# Fitting a nanobody to a helix, a loop and a strand edge on a Pcc1-like subunit

How do you cover hydrophobic side chains that sit among charges without stranding those charges away from water? That is the problem at this site on the KEOPS complex Pcc1-like subunit from Thermoplasmata. A helix, a loop and a beta strand lie close together, mixing greasy surface with polar side chains and backbone groups that need hydrogen-bond partners.

Target sequence: MQAIFNLKFKSKEQAEIILKALSPEINKYIPKTKIEITQKEEDIILSITSSQISSLRAACNSYLRWIYTAISVSEIQQ

Starting nanobody (VHH): QVQLQESGGGLEQPGGSLRLSCATSGVVSGTLPAGWYRQAPGKQRELVATFNALGEIDYADFVEGRFTISRDNAKNTVYLQMNGLRPEDTAVYYCHAFLAPGNTRTFRHYWGQGTQVTVSS

This is the structural model for those sequences.
């Protein structure tokens, strides 16, 4: 089971800030779940694959919540 | 291709010491966010110690100052010095990294095969 999110940011610099803000989530273990994050200029592709639907849902919610928070913080500071 | 290889596990007595090593092979860029996790039978894998993406060290509360994470960037190797071992430290210990191979911008989680640490009186 897989979920893919294509996220477009205002700039390459904003995308880099968001990727670094995922550091707390990077250290979190989610069982039977594969996370791939690719940055291409101002785009971030978040790919989440899991053999368990509950783990997939948990991973999606966790990463997207952090991304939303990081976007909000980055827009206030600009 | 990135691979992680743990070593240094074994059988110890309470109060004893072990030093775990994790060698990273393959082409990687920058400072590695890497760490150690453990999994006891019937339990979830849990964080022991890590270097985060900013190079800061974080230890789980149960470590209580007994373990020290370190690294040798010239050898692409991460260490866990384990002192004051207790029976509850018995687990398979996994090396972990979240990194982009070579000059790619695709970050993935990499895990070693694990090394067994057994602490018994």
């Amino acid at each position: 089971m897989q979920a893919i999110f294509n996220l477009k940011f205002k700039s390459k610099e904003q995308a880099e800030i968001i990727l670094k803000a995922l550091s707390p989530e990077i250290n979190k273990y989610i069982p039977k779940t594969k996370i791939e994050i690719t940055q291409k200029e101002e785009d971030i592709i978040l790919s989440i694959t899991s053999s368990q639907i509950s783990s997939l849902r948990a991973a999606c919610n966790s990463y997207l919540r952090w991304i939303y928070t990081a976007i909000s913080v980055s827009e206030i500071q600009q | 291709q990135v691979q992680l290889q743990e070593s240094g596990g074994g059988l110890e007595q309470p109060g004893g010491s072990l030093r775990l090593s994790c060698a990273t092979s393959g082409v990687v860029s920058g400072t590695l966010p890497a760490g150690w996790y453990r999994q006891a039978p019937g339990k979830q894998r849990e964080l022991v110690a890590t270097f985060n993406a900013l190079g800061e060290i974080d230890y789980a509360d149960f470590v209580e100052g007994r373990f020290t994470i370190s690294r040798d960037n010239a050898k692409n190797t991460v260490y866990l010095q384990m002192n004051g071992l207790r029976p509850e430290d018995t687990a398979v210990y996994y090396c972990h990294a979240f990194l982009a191979p070579g000059n790619t911008r695709t970050f993935r989680h990499y895990w070693g095969q694990g090394t067994q640490v057994t602490v018994s009186s």

Numbering runs sequentially along each chain, without an antibody numbering scheme. Every structure and binding change here is computed from modelled interfaces, and none is measured.

At the start, the binder's CDR3 runs along the target strand, pairing backbones with I37 and Q39, while binder R108 forms a salt bridge with target E36. From the framework, Y37 hydrogen-bonds to the backbone of target N27, and R45 and W111 rest on target Y29. Each mutant is built on the running best and compared with it, and swaps always refer to the binder.

## 1. A53->I/R105->Y/T106->D

A53 in CDR2 grazes target S23. In CDR3, R105 pairs with the backbone of target Q39, forms a salt bridge with E41 and lies near K12, while T106 hydrogen-bonds to target T38.

The combination is predicted to diminish binding and yields no reliable pose. Trading a positive charge for a negative one beside an acidic strand could hurt, but the three swaps cannot be judged separately.

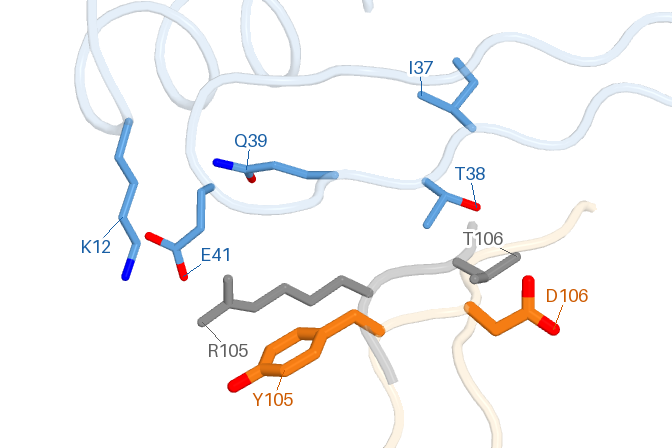
R105->Y/T106->D overlaid on the earlier pose near target K12, T38, Q39 and E41, with old side chains gray, new ones orange and target residues blue. Dashes in these pictures mark polar contacts in a single prediction; the discussion ignores those that don't recur across predictions.

## 2. F98->Y

F98 in CDR3 packs against target I37, and tyrosine adds a hydroxyl to its ring.

This mutant comes out behind in the prediction, with no dependable placement on the target. The hydroxyl may be hard to satisfy against a hydrocarbon surface.

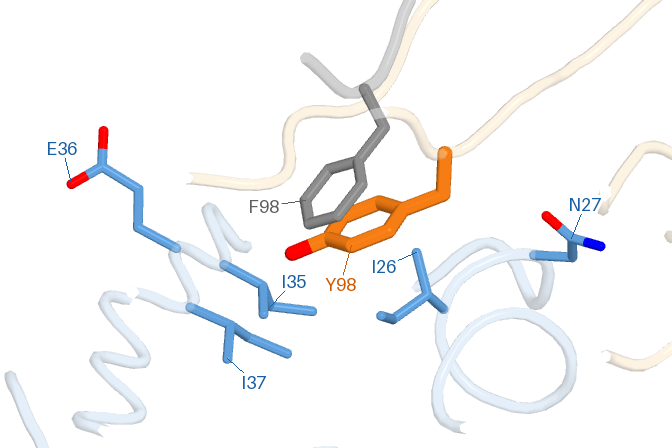
F98->Y beside target N27, I35 and I37.

## 3. H109->M

H109 in CDR3 lies against target I35. Methionine replaces its polar ring with a flexible, greasy chain.

Predicted affinity decreases, and the pose becomes uncertain. Hydrophobicity alone seems insufficient here, perhaps because polar target residues are also within reach.

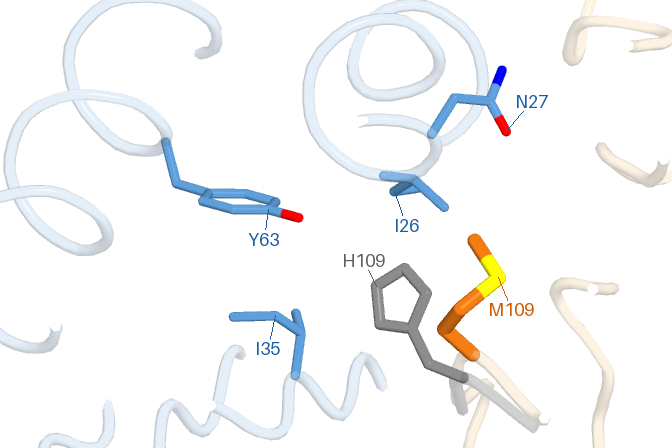
H109->M near target N27, I35 and Y63.

## 4. T106->G

This swap removes the side chain with which T106 hydrogen-bonds to target T38.

The result is a poorer predicted binder without a settled pose. Glycine probably also loosens a stretch of backbone that has to stay extended to pair with the target.

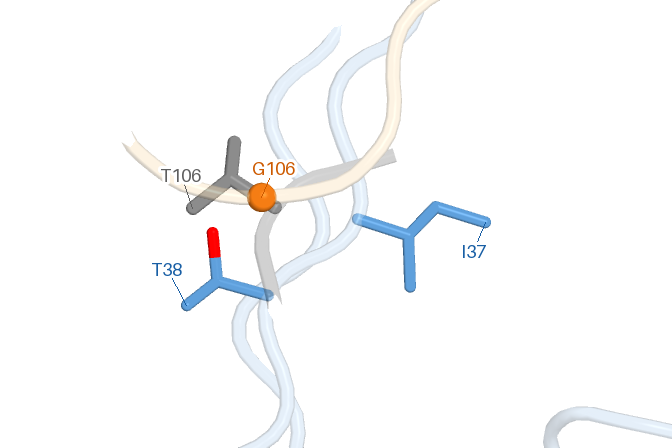
T106->G overlaid on the earlier pose, next to target I37 and T38.

## 5. T106->L

Leucine replaces the same threonine, offering hydrophobic bulk in place of the hydroxyl that contacts target T38.

The swap is predicted to diminish binding, again without a trustworthy pose, so the starting design remains the running best. Both glycine and leucine lack threonine's hydroxyl and its strand-favoring branch at the beta carbon, and either loss might matter.

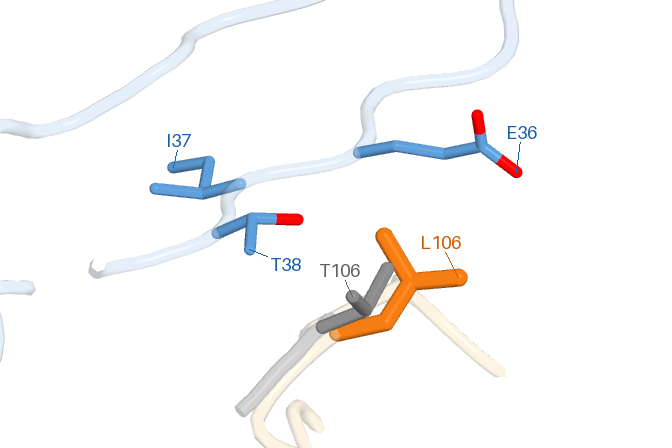
T106->L alongside target E36, I37 and T38.

## 6. P33->L/D58->Y/T106->I

Neither P33 in CDR1 nor D58 in CDR2 has a steady target contact. T106 still has its hydrogen bond to target T38.

Predicted affinity increases greatly, and all three swaps enter the running best. The pose shifts: L33 packs on target S23, I26 and N27, I106 lies against target E36, and Y58 makes no lasting contact. Binder L32 and L54 now reach target L19 and K20, respectively, while the framework lets go of target Y29.

Wider coverage of the helix and loop probably helps, though no swap can take the credit alone. Since isoleucine is beta-branched, shape may matter more than a hydroxyl at 106.

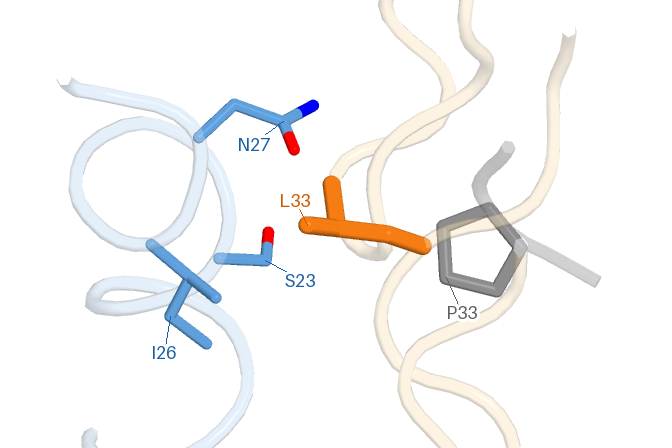
P33->L beside target S23, I26 and N27.

## 7. F107->I

F107 in CDR3 packs on target L19 and I37 and shares backbone hydrogen bonding with I37. Isoleucine is also hydrophobic, but smaller.

This mutant falls far behind in the prediction and has no credible pose. The broad ring likely fills the space between helix and strand in a way isoleucine cannot.

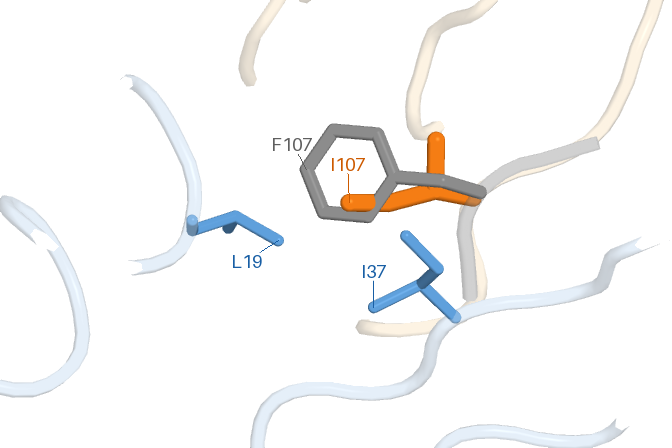
F107->I overlaid on the earlier pose, with target L19 and I37.

## 8. L54->Y

L54 in CDR2 touches target K20, A21 and P24. Tyrosine is larger and flatter.

It makes a poorer predicted binder. Y54 keeps only K20 from that set, even though the framework regains target Y29 and binder R105 forms a salt bridge with target E16. Leucine seems to fit the end of the helix better, and the gains elsewhere do not compensate.

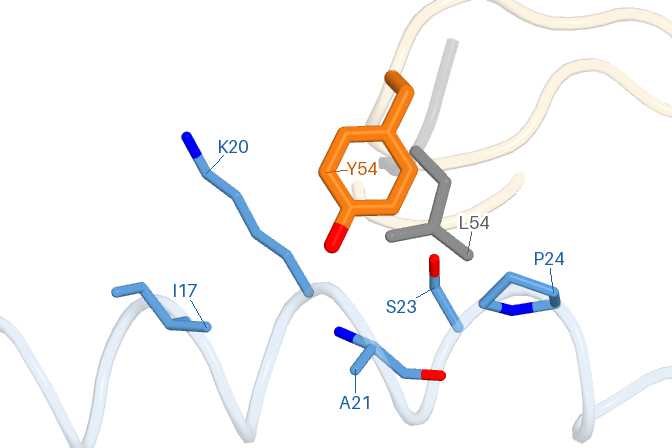
L54->Y near target K20, A21 and P24.

## 9. G30->E

G30 in CDR1 has no persistent contact with the target. Glutamate adds a negative charge and restricts the backbone.

The swap is predicted to boost binding substantially and joins the running best. E30 only brushes target K20. Binder L32 and L33 gain packing on target L22, while several contacts with target S23 disappear. Attraction to the lysine or a better-ordered CDR1 could contribute, but so faint a contact does not explain so large a gain.

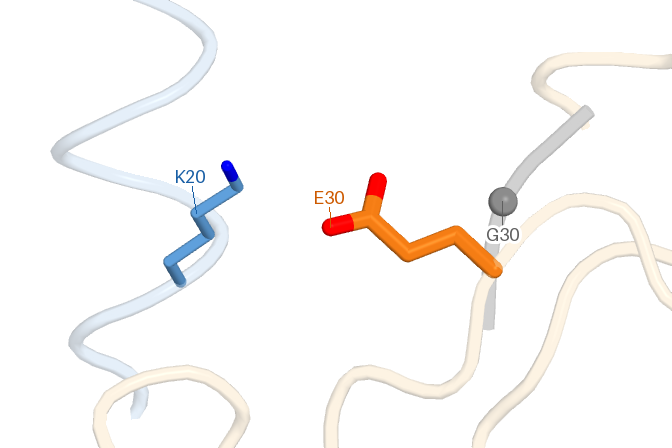
G30->E next to target K20.

## 10. H109->N

H109 now packs on target I35 and hydrogen-bonds to Y63. Asparagine is smaller and still polar.

This mutant comes out far ahead in the prediction and becomes the running best. N109 hydrogen-bonds to target N27, whose backbone loses its bond to binder Y37. Binder E30 forms a salt bridge with target K20, and binder L33 and Y58 pack on target S23. A compact amide may let the binder settle against the loop while supplying a hydrogen bond that methionine could not.

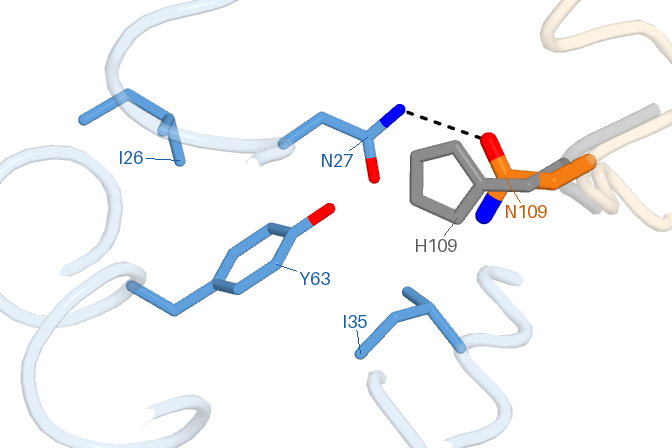
H109->N among target N27, I35 and Y63.

## 11. E30->M/Y58->R/N109->K

E30 pairs with target K20, Y58 rests on target S23 and P24, and N109 hydrogen-bonds to target N27.

Predicted affinity decreases sharply, and no convincing pose remains. The swaps remove an acid and add two positive charges near a lysine-bearing surface, which may be unfavorable, but their individual costs are unknown.

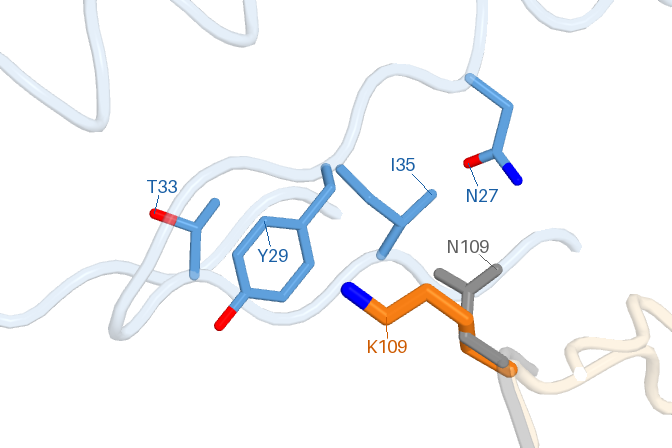
N109->K overlaid on the earlier pose, near target N27, Y29 and I35.

## 12. L54->Q

L54 packs against target K20 and A21. Glutamine is similar in size but ends in a polar amide.

The mutant is a much poorer predicted binder, with no firm pose. Together with the tyrosine result, this suggests a need for a compact hydrocarbon against the alanine and the lysine's nonpolar stem.

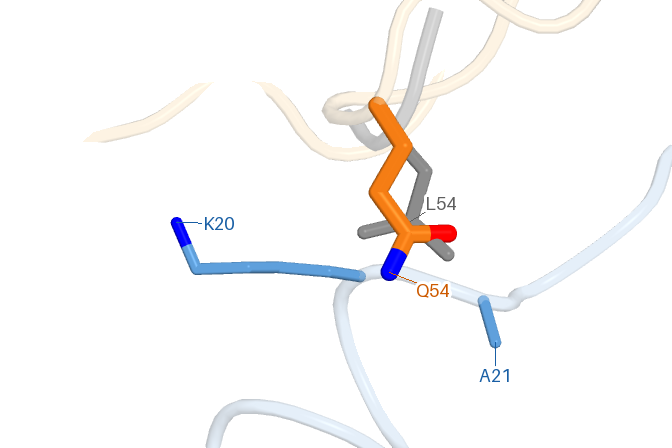
L54->Q overlaid on the earlier pose, beside target K20 and A21.

## 13. L33->N/F98->N/I106->V

L33 covers target L22, S23 and N27. F98 packs on target L22, I35 and I37, and I106 on target E36.

Together these swaps are predicted to diminish binding severely. N33 touches target P24 instead, N98 has no steady partner, and V106 still meets target E36. Binder A53 also loses its backbone bond to target K20. Stripping hydrophobic cover from target L22 and the strand is the likeliest cause, although no swap is isolated.

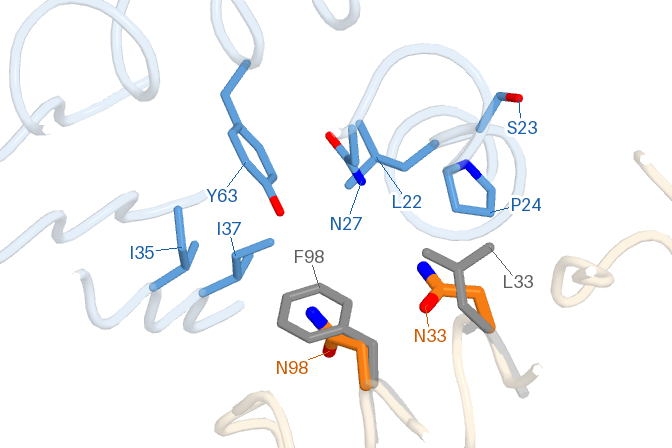
L33->N/F98->N near target L22, P24, I35 and I37.

## 14. R105->Y

R105 now concentrates on target Q39, with backbone pairing, further hydrogen bonding and packing. This time tyrosine goes in by itself.

It lands far behind in the prediction, and the pose is unresolved. Tyrosine could in principle keep the backbone pairing, so arginine's long, flexible, charged side chain is probably what is missed.

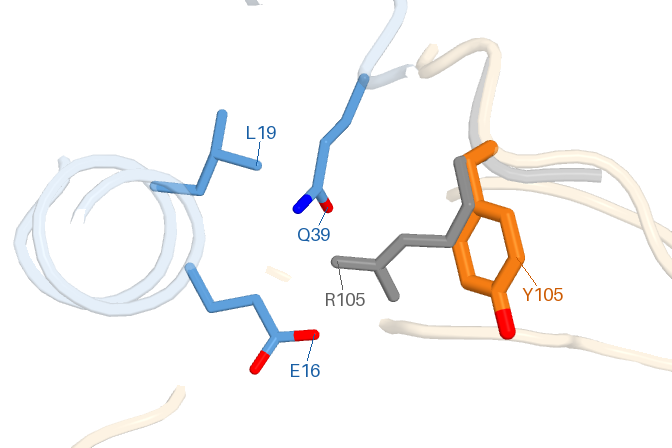
R105->Y overlaid on the earlier pose, with target E16, L19 and Q39.

## 15. F107->D

F107 packs on target I37 and pairs with its backbone. Aspartate puts a short, charged group there.

Predicted affinity drops steeply, leaving no reliable pose. Burying a carboxylate against isoleucine would be costly, and aspartate is also a poor strand former.

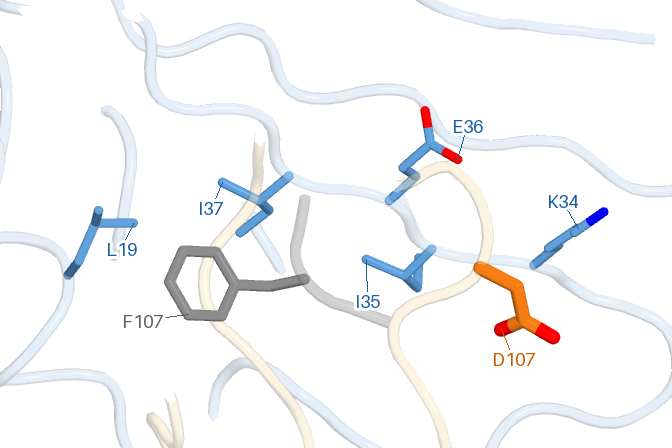
F107->D overlaid on the earlier pose, near target L19, E36 and I37.

## 16. F107->I

Isoleucine again replaces F107 against target I37, now with E30 and N109 present in the binder.

Once more the mutant is a far poorer predicted binder. This time there is a pose, and I107 keeps both the packing and the backbone bonding with target I37. Other contacts rearrange, with binder L47 leaving target P24 and binder E30 leaving target K20. The local contacts do not explain the loss, but the ring's volume may help seat the whole binder.

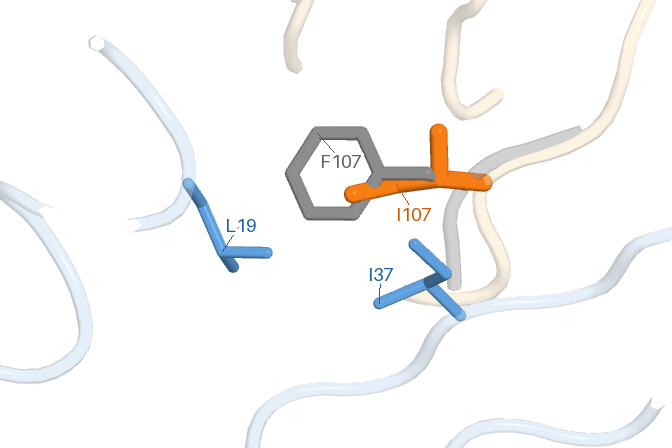
F107->I beside target L19 and I37.

## 17. L32->H

L32 in CDR1 packs on target L19. Histidine substitutes a polar ring.

The swap is predicted to diminish binding. H32 touches both target L19 and K20, but the E30 salt bridge disappears and binder F98 loses target I35. Touching more residues need not mean fitting better, and leucine is probably the better match for this greasy spot.

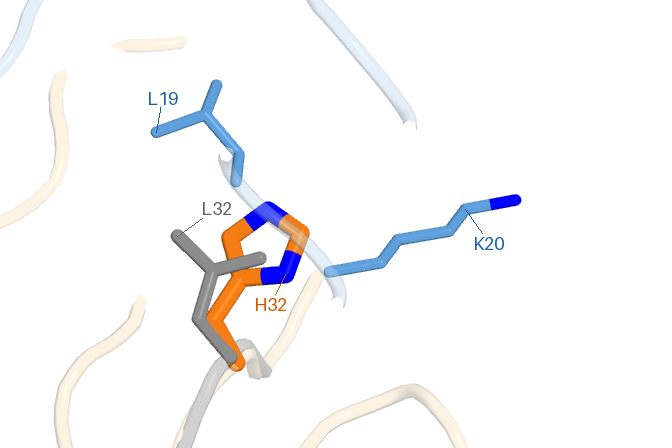
L32->H against target L19 and K20.

## 18. E30->D

E30 forms a salt bridge with target K20. Aspartate keeps the charge on a shorter side chain.

Predicted affinity is essentially unchanged, and the running best keeps glutamate. D30 has no steady target contact, while binder F98 gains packing on target N27. The salt bridge therefore looks dispensable, so its loss in earlier mutants is a weak explanation for their outcomes. General negative charge or replacing glycine may be what helps.

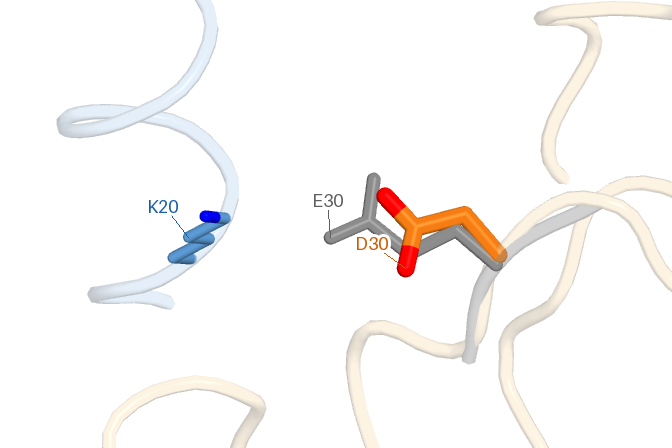
E30->D near target K20.

## The best design

The best design overall is mutant 10, which carries G30->E/P33->L/D58->Y/T106->I/H109->N. It is a far better predicted binder than the start, with a confidently modelled interface.

Final sequence: QVQLQESGGGLEQPGGSLRLSCATSGVVSETLLAGWYRQAPGKQRELVATFNALGEIYYADFVEGRFTISRDNAKNTVYLQMNGLRPEDTAVYYCHAFLAPGNTRIFRNYWGQGTQVTVSS

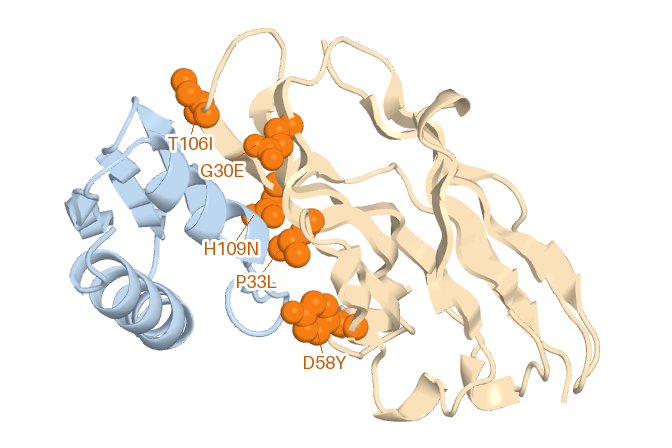
The whole final complex, with the target pale blue, the binder pale orange and side chains that differ from the start as orange spheres.

## What this target wants

Along the target strand, the predictions favor an extended CDR3 that pairs with I37 and Q39. On the binder, that means arginine at 105, phenylalanine at 107 and probably a beta-branched residue at 106. Binder R108 pairs with target E36, although it is never varied.

Across the target's L19, A21, L22, I35 and I37, they favor well-fitted hydrophobic cover from binder L32, L33, L54 and F98. Binder Y58 adds packing on target S23 and P24, but it and L33 are changed only in combinations. At the polar edges, the preference is for asparagine at binder 109, facing target N27, and either acid at binder 30, near target K20.

The predictions argue against polar groups at the binder's hydrophobic positions, a smaller side chain at 107, tyrosine at 105, methionine at 109, and glycine or leucine at 106.